How can a small helical protein grip a surface where leucine, methionine and proline lie among histidines and charged side chains? It must cover the nonpolar groups while giving the polar ones partners to replace the water they lose. A largely helical site on glutathione S-transferase from Ferrimonas poses this problem to a 63-residue minibinder.

Target sequence: MILYTSDASPFARLVRILIQHLGLEVEERVVSPFEQDEELRQHNPLGKIPCLLTPLGALYDSALICRYLLAQVGTELDQEQQDWDRAQQAVLVDGLLDSAVALRMEQTREGEGTRSPFWSLRHQDTLHHGLMRLEGQPTALPSGNTLAAWRLLVLLEYLDFRHPKLAWRPLYPALERWWQSQRSPLTEATAPR

Starting binder: GMTEEERQEELANIARRIRVAKEEQGMFERRFAASGELENGINATHHRRVAKDFEALAERVRQ

The predicted pose of the binder on its target:
Amino acid sequence: MILYTSDASPFARLVRILIQHLGLEVEERVVSPFEQDEELRQHNPLGKIPCLLTPLGALYDSALICRYLLAQVGTELDQEQQDWDRAQQAVLVDGLLDSAVALRMEQTREGEGTRSPFWSLRHQDTLHHGLMRLEGQPTALPSGNTLAAWRLLVLLEYLDFRHPKLAWRPLYPALERWWQSQRSPLTEATAPR
Amino acid sequence: GMTEEERQEELANIARRIRVAKEEQGMFERRFAASGELENGINATHHRRVAKDFEALAERVRQ
């Protein structure tokens, strides 16, 4: 299998963590986020990473890739639904990650004169409200070597990487304590660059 | 079911978060006044809203 990825992509990082946890052998192909990659585009018309090439075809996005990989190891996760609260939390965290990436894209447009203060504030407000929701329910935070825990850790470390001005660590101390308990050599090996 | 001691600890935690948000707001306001750079104004506005949300949370905890 071949994974189209980059070192800075948080969604690709989630897939890389899962691959390493499962001990799967996957060739990684690094693509530039600022270039049109014709090989990637032929496999994924959305032109986005991650994209996983399998014997049965290309898979995207990160959520579908993770479901596919879990199914390959004999888990029945798609037949055994988590409760609605856990499913809703995953949607929230992925949505916050989308907002964090969209905020970064707004920041890179500044030189083009197209940066929007409205959209920048909208994304920052979304991040704050989502982090407040998670902070207010510390006993509901995911734990262990689980996809849910990795998804939240990837979000928080992406904020460190691209959005340090949000100052999440002193504002959300239960999340900071949670992060301390969930760090591992696995997550350090995939840290964004 | 929160005890009075638990309520006072929660209020102290929220007050620390309010102080952090207001310190960040002030720093970005000063940077904006010095430079006129839009990102500083955006971040000042963001932290002002964060502080207001924590103030509202503190008021709900007092109830």

Every gain, loss or unchanged result here, like every structure, is computed rather than measured. Each design is made from, and compared with, the best so far, called the reference. All substitutions are in the binder.

Should E39W+D53N be considered a gain-of-binding design?

Prediction: No, it loses much of its predicted binding. In the reference's second helix, Glu39 forms salt bridges with target Arg115 and Lys165, while Asp53 hydrogen-bonds to target His128 and His129. The design has no reliable pose. Losing either negative charge could be responsible, as could tryptophan's bulk.

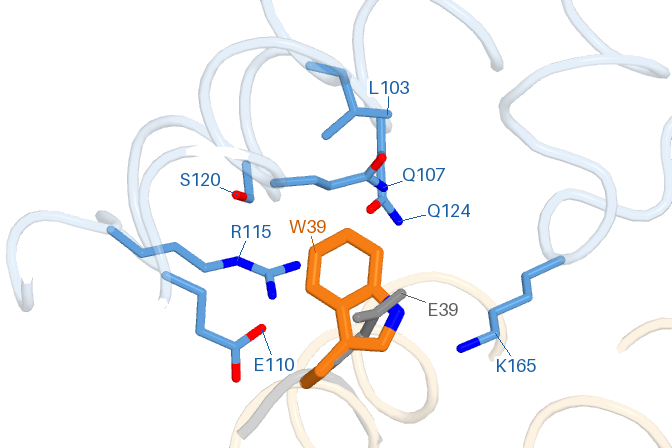
E39W overlaid on the reference pose near target Glu110, Arg115 and Lys165, with the old side chain gray, the new one orange and target residues blue. Here and below, any dashes link polar atoms that lie close in one sampled model; a bond that most other predictions lack is treated as absent in the text.

After E39M, does the binder attach better than before?

Prediction: No, it is expected to attach far less well, and its placement is uncertain. Methionine removes a like-charge approach to target Glu110 but cannot form salt bridges with target Arg115 and Lys165. Those attractions apparently outweigh the repulsion.

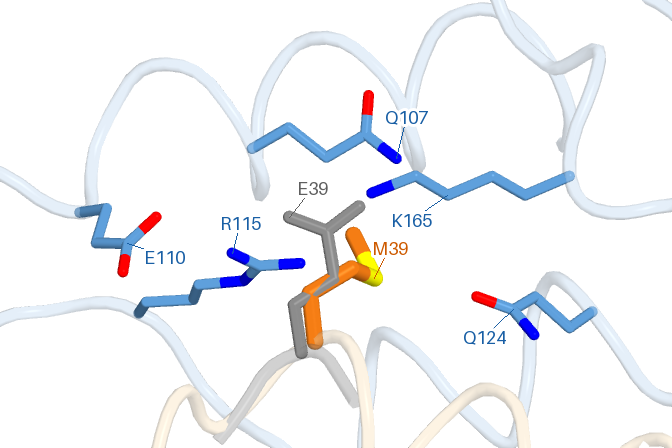
E39M overlaid on the reference pose near target Glu110, Arg115 and Lys165.

Does L38M weaken or strengthen binding?

Prediction: Neither; computed binding is about steady, and the reference stands. Binder Leu38, in the second helix, rests against target Pro117, and methionine does the same. Either nonpolar side chain seems adequate for covering the proline ring.

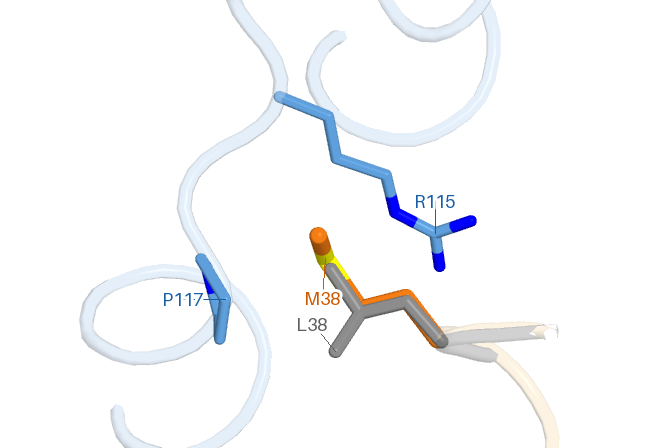
L38M beside target Arg115 and Pro117.

What is the binding outcome of R17Y?

Prediction: Impaired binding in the model. Binder Arg17, in the first helix, lies against target Leu171 and Pro173 and forms a salt bridge with target Glu135. Tyrosine yields no dependable pose; its stiff, neutral ring may be a poor substitute for arginine's flexible reach and polar tip.

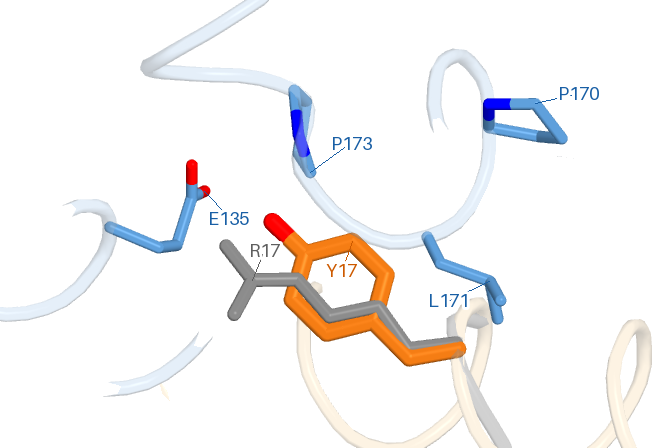
R17Y overlaid on the reference pose near target Glu135, Leu171 and Pro173.

What is the call on V20E: keep, cut or indifferent?

Prediction: Cut; modelled binding worsens greatly. Binder Val20, in the first helix, nestles against target Pro170 and Leu171. The design cannot be placed reliably, but burying a carboxylate against these nonpolar residues would probably be costly.

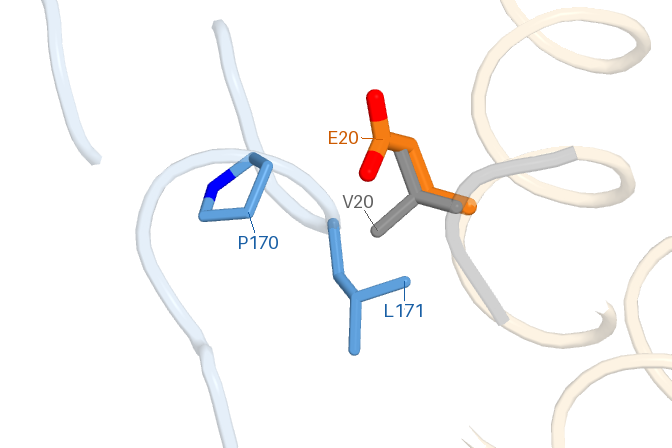
V20E beside target Pro170 and Leu171.

Does N43W+H46P count as a gain in binding?

Prediction: No, a large loss is computed, with no trustworthy pose. Binder Asn43 hydrogen-bonds to target Gln124 and touches Lys165, while binder His46 meets target Gln124 and Leu166. Tryptophan may crowd the interface and proline may disrupt the second helix; their effects cannot be separated.

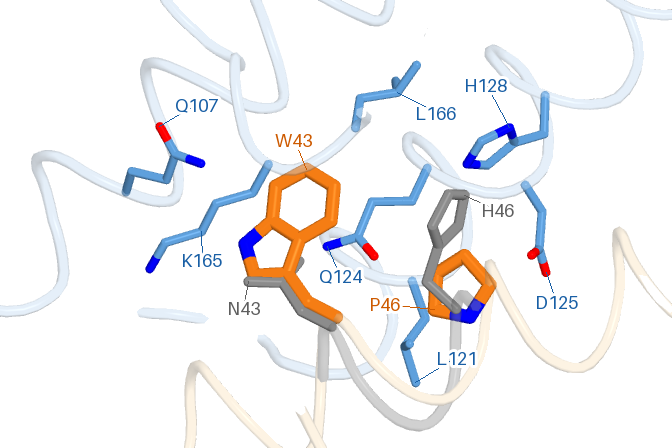
N43W+H46P near target Gln124, Lys165 and Leu166.

Does the binder attach better with F54W?

Prediction: No, its predicted attachment is far poorer. Binder Phe54, in the second helix, sits against target His128 and Met132. Tryptophan is also aromatic yet gives no settled pose, suggesting that its larger ring does not fit.

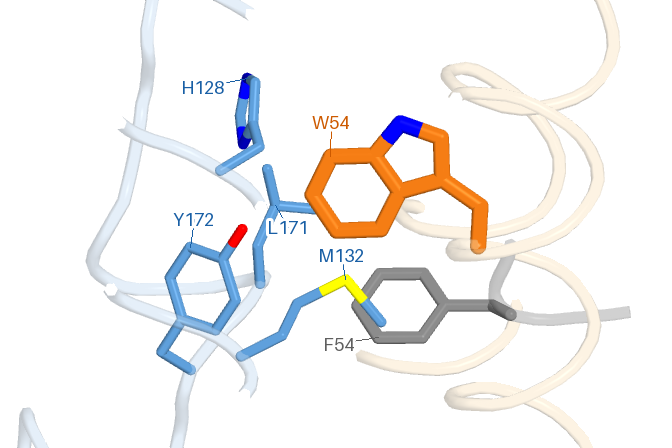
F54W among target His128, Met132, Leu171 and Tyr172.

Is binding weakened or strengthened by E24R+D53N?

Prediction: Greatly weakened in the model, with the new contacts uncertain. Binder Glu24, in the first helix, touches target Ala167, and arginine reverses its charge. Asparagine neutralises binder Asp53, possibly disturbing its hydrogen bonds to target His128 and His129. Neither substitution is tested alone here.

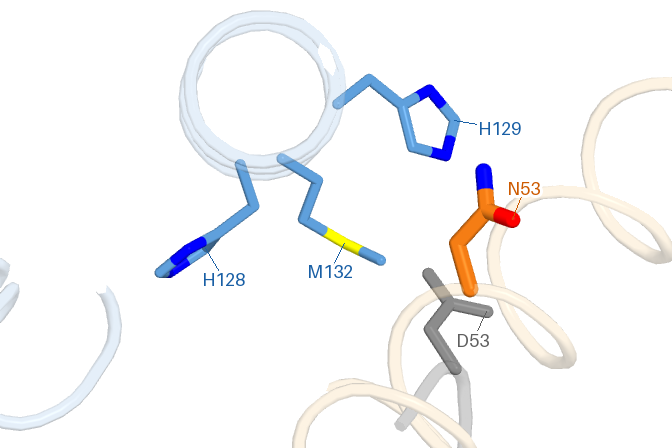
D53N near target His128, His129 and Met132.

How would you characterise binding after D53T+F54W?

Prediction: Severely impaired, as computed, and without a credible pose. Threonine may be too short to reach target His128 and His129 as binder Asp53 does. However, F54W alone already causes a large predicted loss, so this says little about threonine.

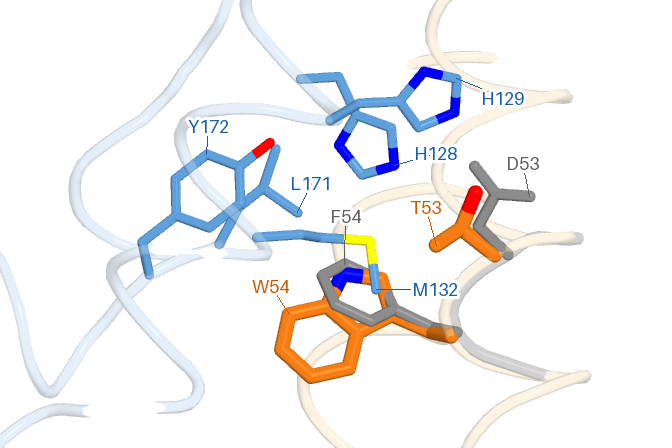
D53T+F54W overlaid on the reference pose near target His128, His129 and Met132.

Keep, cut or indifferent: which suits V50A?

Prediction: Cut; expected binding worsens. Binder Val50, in the second helix, fits against target His128 and Leu171. No clear pose emerges with alanine, whose lone methyl group probably leaves that space underfilled.

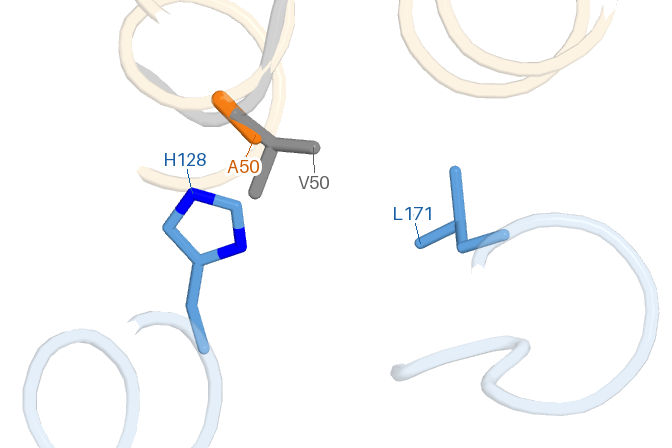
V50A beside target His128 and Leu171.

Is R17K+I42N a gain-of-binding design?

Prediction: No, it loses predicted binding, and its position is unresolved. Lysine keeps binder Arg17's charge but has less reach and hydrogen-bonding capacity. Asparagine introduces a polar amide where binder Ile42, in the second helix, covers target Pro117, Ser120 and Leu121. Either could account for the loss.

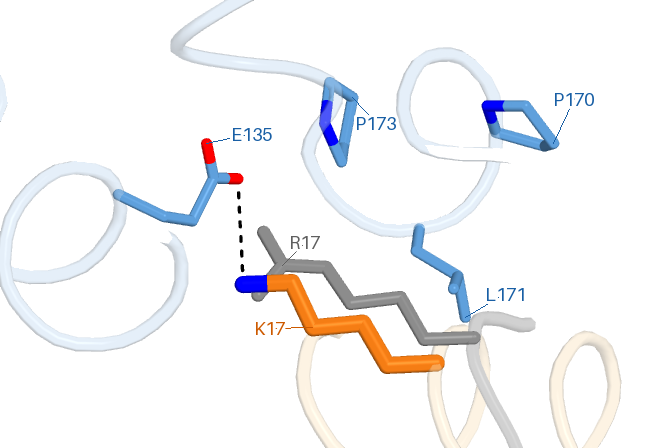
R17K near target Glu135, Leu171 and Pro173.

With N13S, does the binder attach better than before?

Prediction: Yes, it is expected to attach far better, and this design becomes the reference. Binder Asn13, in the first helix, has no persistent target contact, and serine only grazes target Pro173. Nearby, binder Arg17 gives up its contact and salt bridge with target Glu135 and hydrogen-bonds to the backbone of target Leu171. Binder Phe54 also gains contact with that leucine.

The smaller side chain may let its neighbours settle more favourably, since its own contact hardly explains so large a gain.

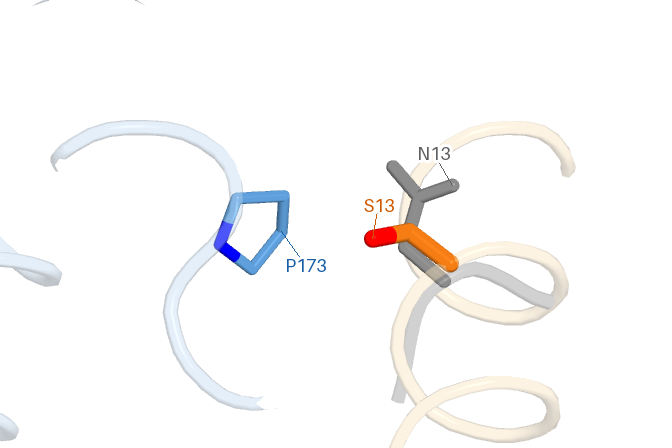
N13S beside target Pro173.

Does F28V+F54L weaken or strengthen binding?

Prediction: It weakens computed binding greatly. Binder Phe28, in the first helix, lies along target Lys165, a contact valine loses. Binder Phe54 spans target His128, Met132, Leu171 and Tyr172, whereas leucine retains only Met132. Binder Arg31 also comes near the like charge of target Lys165. Reduced packing is a plausible cause, though each substitution's share is unknown.

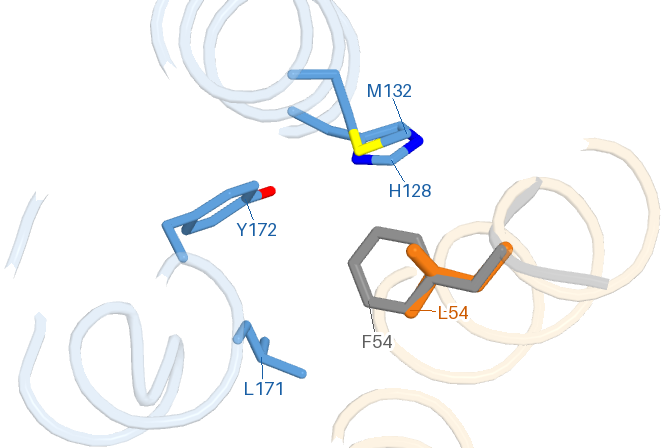
F54L among target His128, Met132, Leu171 and Tyr172.

What binding outcome follows from H47F+R49H?

Prediction: Improved binding in the model, so both second-helix substitutions join N13S in the reference. Binder Phe47 gives up histidine's hydrogen bond to the backbone of target Lys165 but stays against target Leu166, a suitable neighbour for a nonpolar ring. Binder His49 still touches target Leu121 and replaces arginine's salt bridge to target Asp125 with a hydrogen bond and close packing.

Binder His46 also gains a hydrogen bond to that aspartate while leaving target Leu166. Binder Glu24 leaves target Ala167, and binder Arg31 approaches target Lys165. The new hydrogen bonds and nonpolar ring may outweigh these costs, but neither substitution can take sole credit.

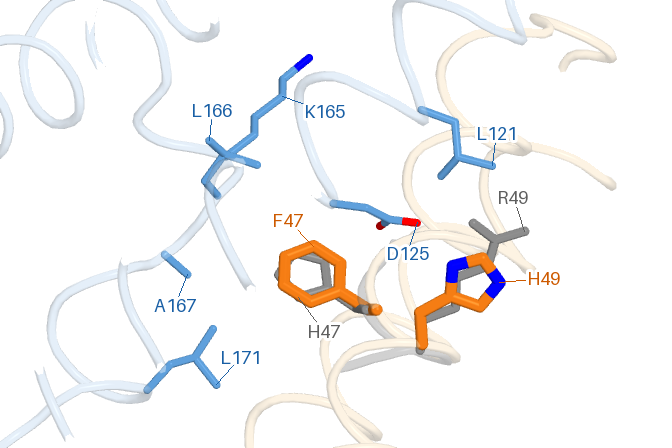
H47F+R49H near target Leu121, Asp125, Lys165 and Leu166.

What is the verdict on I14L+R31E: keep, cut or indifferent?

Prediction: Keep; modelled binding improves, and this design becomes the reference. Neither new first-helix residue, Leu14 or Glu31, makes lasting contact with the target, and binder Glu39 loses its salt bridge to target Arg115. Removing the repulsion between binder Arg31 and target Lys165 may help, as may leucine's greater preference for helices. The contacts do not settle the cause.

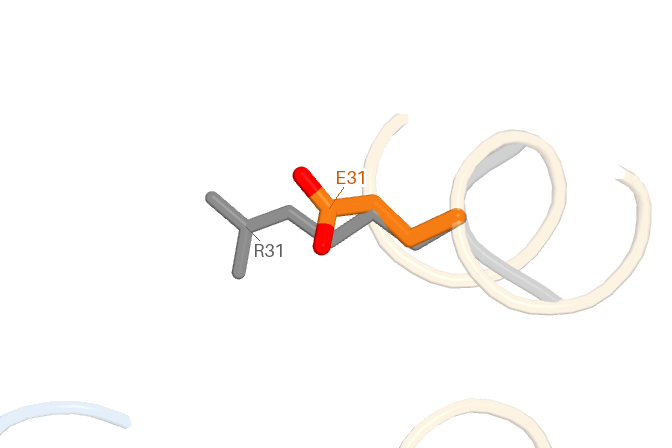
R31E, with no target residue close enough to draw.

Should H46Y+H49R be considered a gain in binding?

Prediction: No, the computed effect is roughly neutral, and the reference stands. Binder Tyr46 keeps contact with target Gln124 and adds His128 and Leu166, but loses histidine's hydrogen bond to target Asp125. Binder Arg49 restores the salt bridge to that aspartate in place of a hydrogen bond and packing. These exchanges may balance.

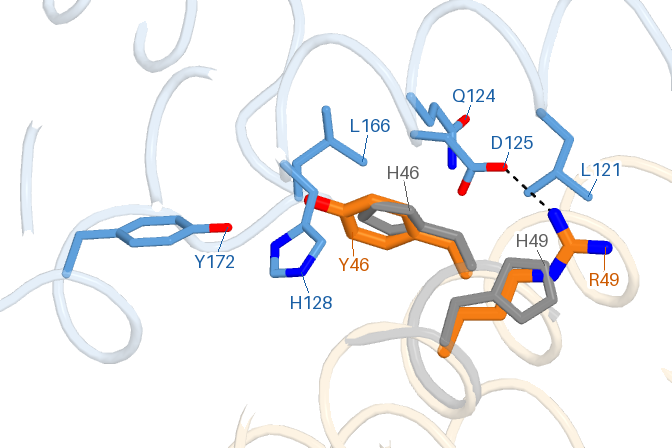
H46Y+H49R near target Gln124, Asp125, His128 and Leu166.

The best design overall carries N13S+I14L+R31E+H47F+R49H. It has a confidently modelled interface and is predicted to bind far better than the start.

Final binder: GMTEEERQEELASLARRIRVAKEEQGMFEREFAASGELENGINATHFRHVAKDFEALAERVRQ

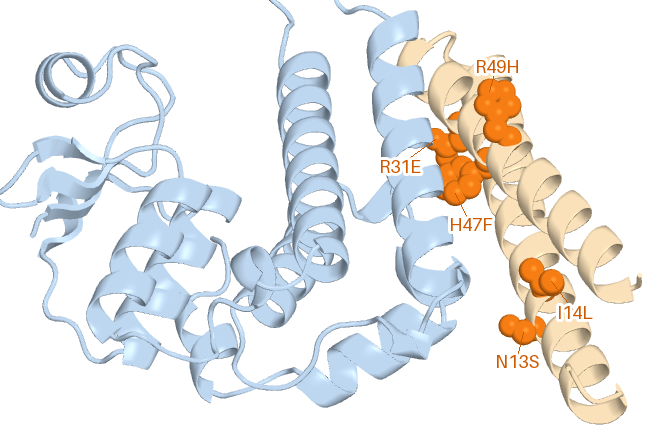
The final complex, with the target pale blue, the binder pale orange and the substituted side chains as orange spheres.

What does this target want from a binder? The predictions favor well-fitted nonpolar side chains: binder Val20, Val50 and Phe54 around target Leu171, binder Phe47 against target Leu166, and binder Ile42 with leucine or methionine at position 38 over target Pro117. Binder Phe28 covers target Lys165.

Among polar contacts, they favor binder Glu39 paired with target Lys165 and binder Arg17 reaching the backbone of target Leu171, with a small serine nearby at binder position 13. Less directly, combined substitutions support binder Asp53 facing target His128 and His129, partners for target Asp125 at binder position 46 or 49, and no positive charge at binder position 31.

On the binder, the predictions argue against a carboxylate at position 20, a neutral residue at 39, tyrosine at 17, a smaller side chain at 50, a larger ring at 54 and, probably, proline within the second helix.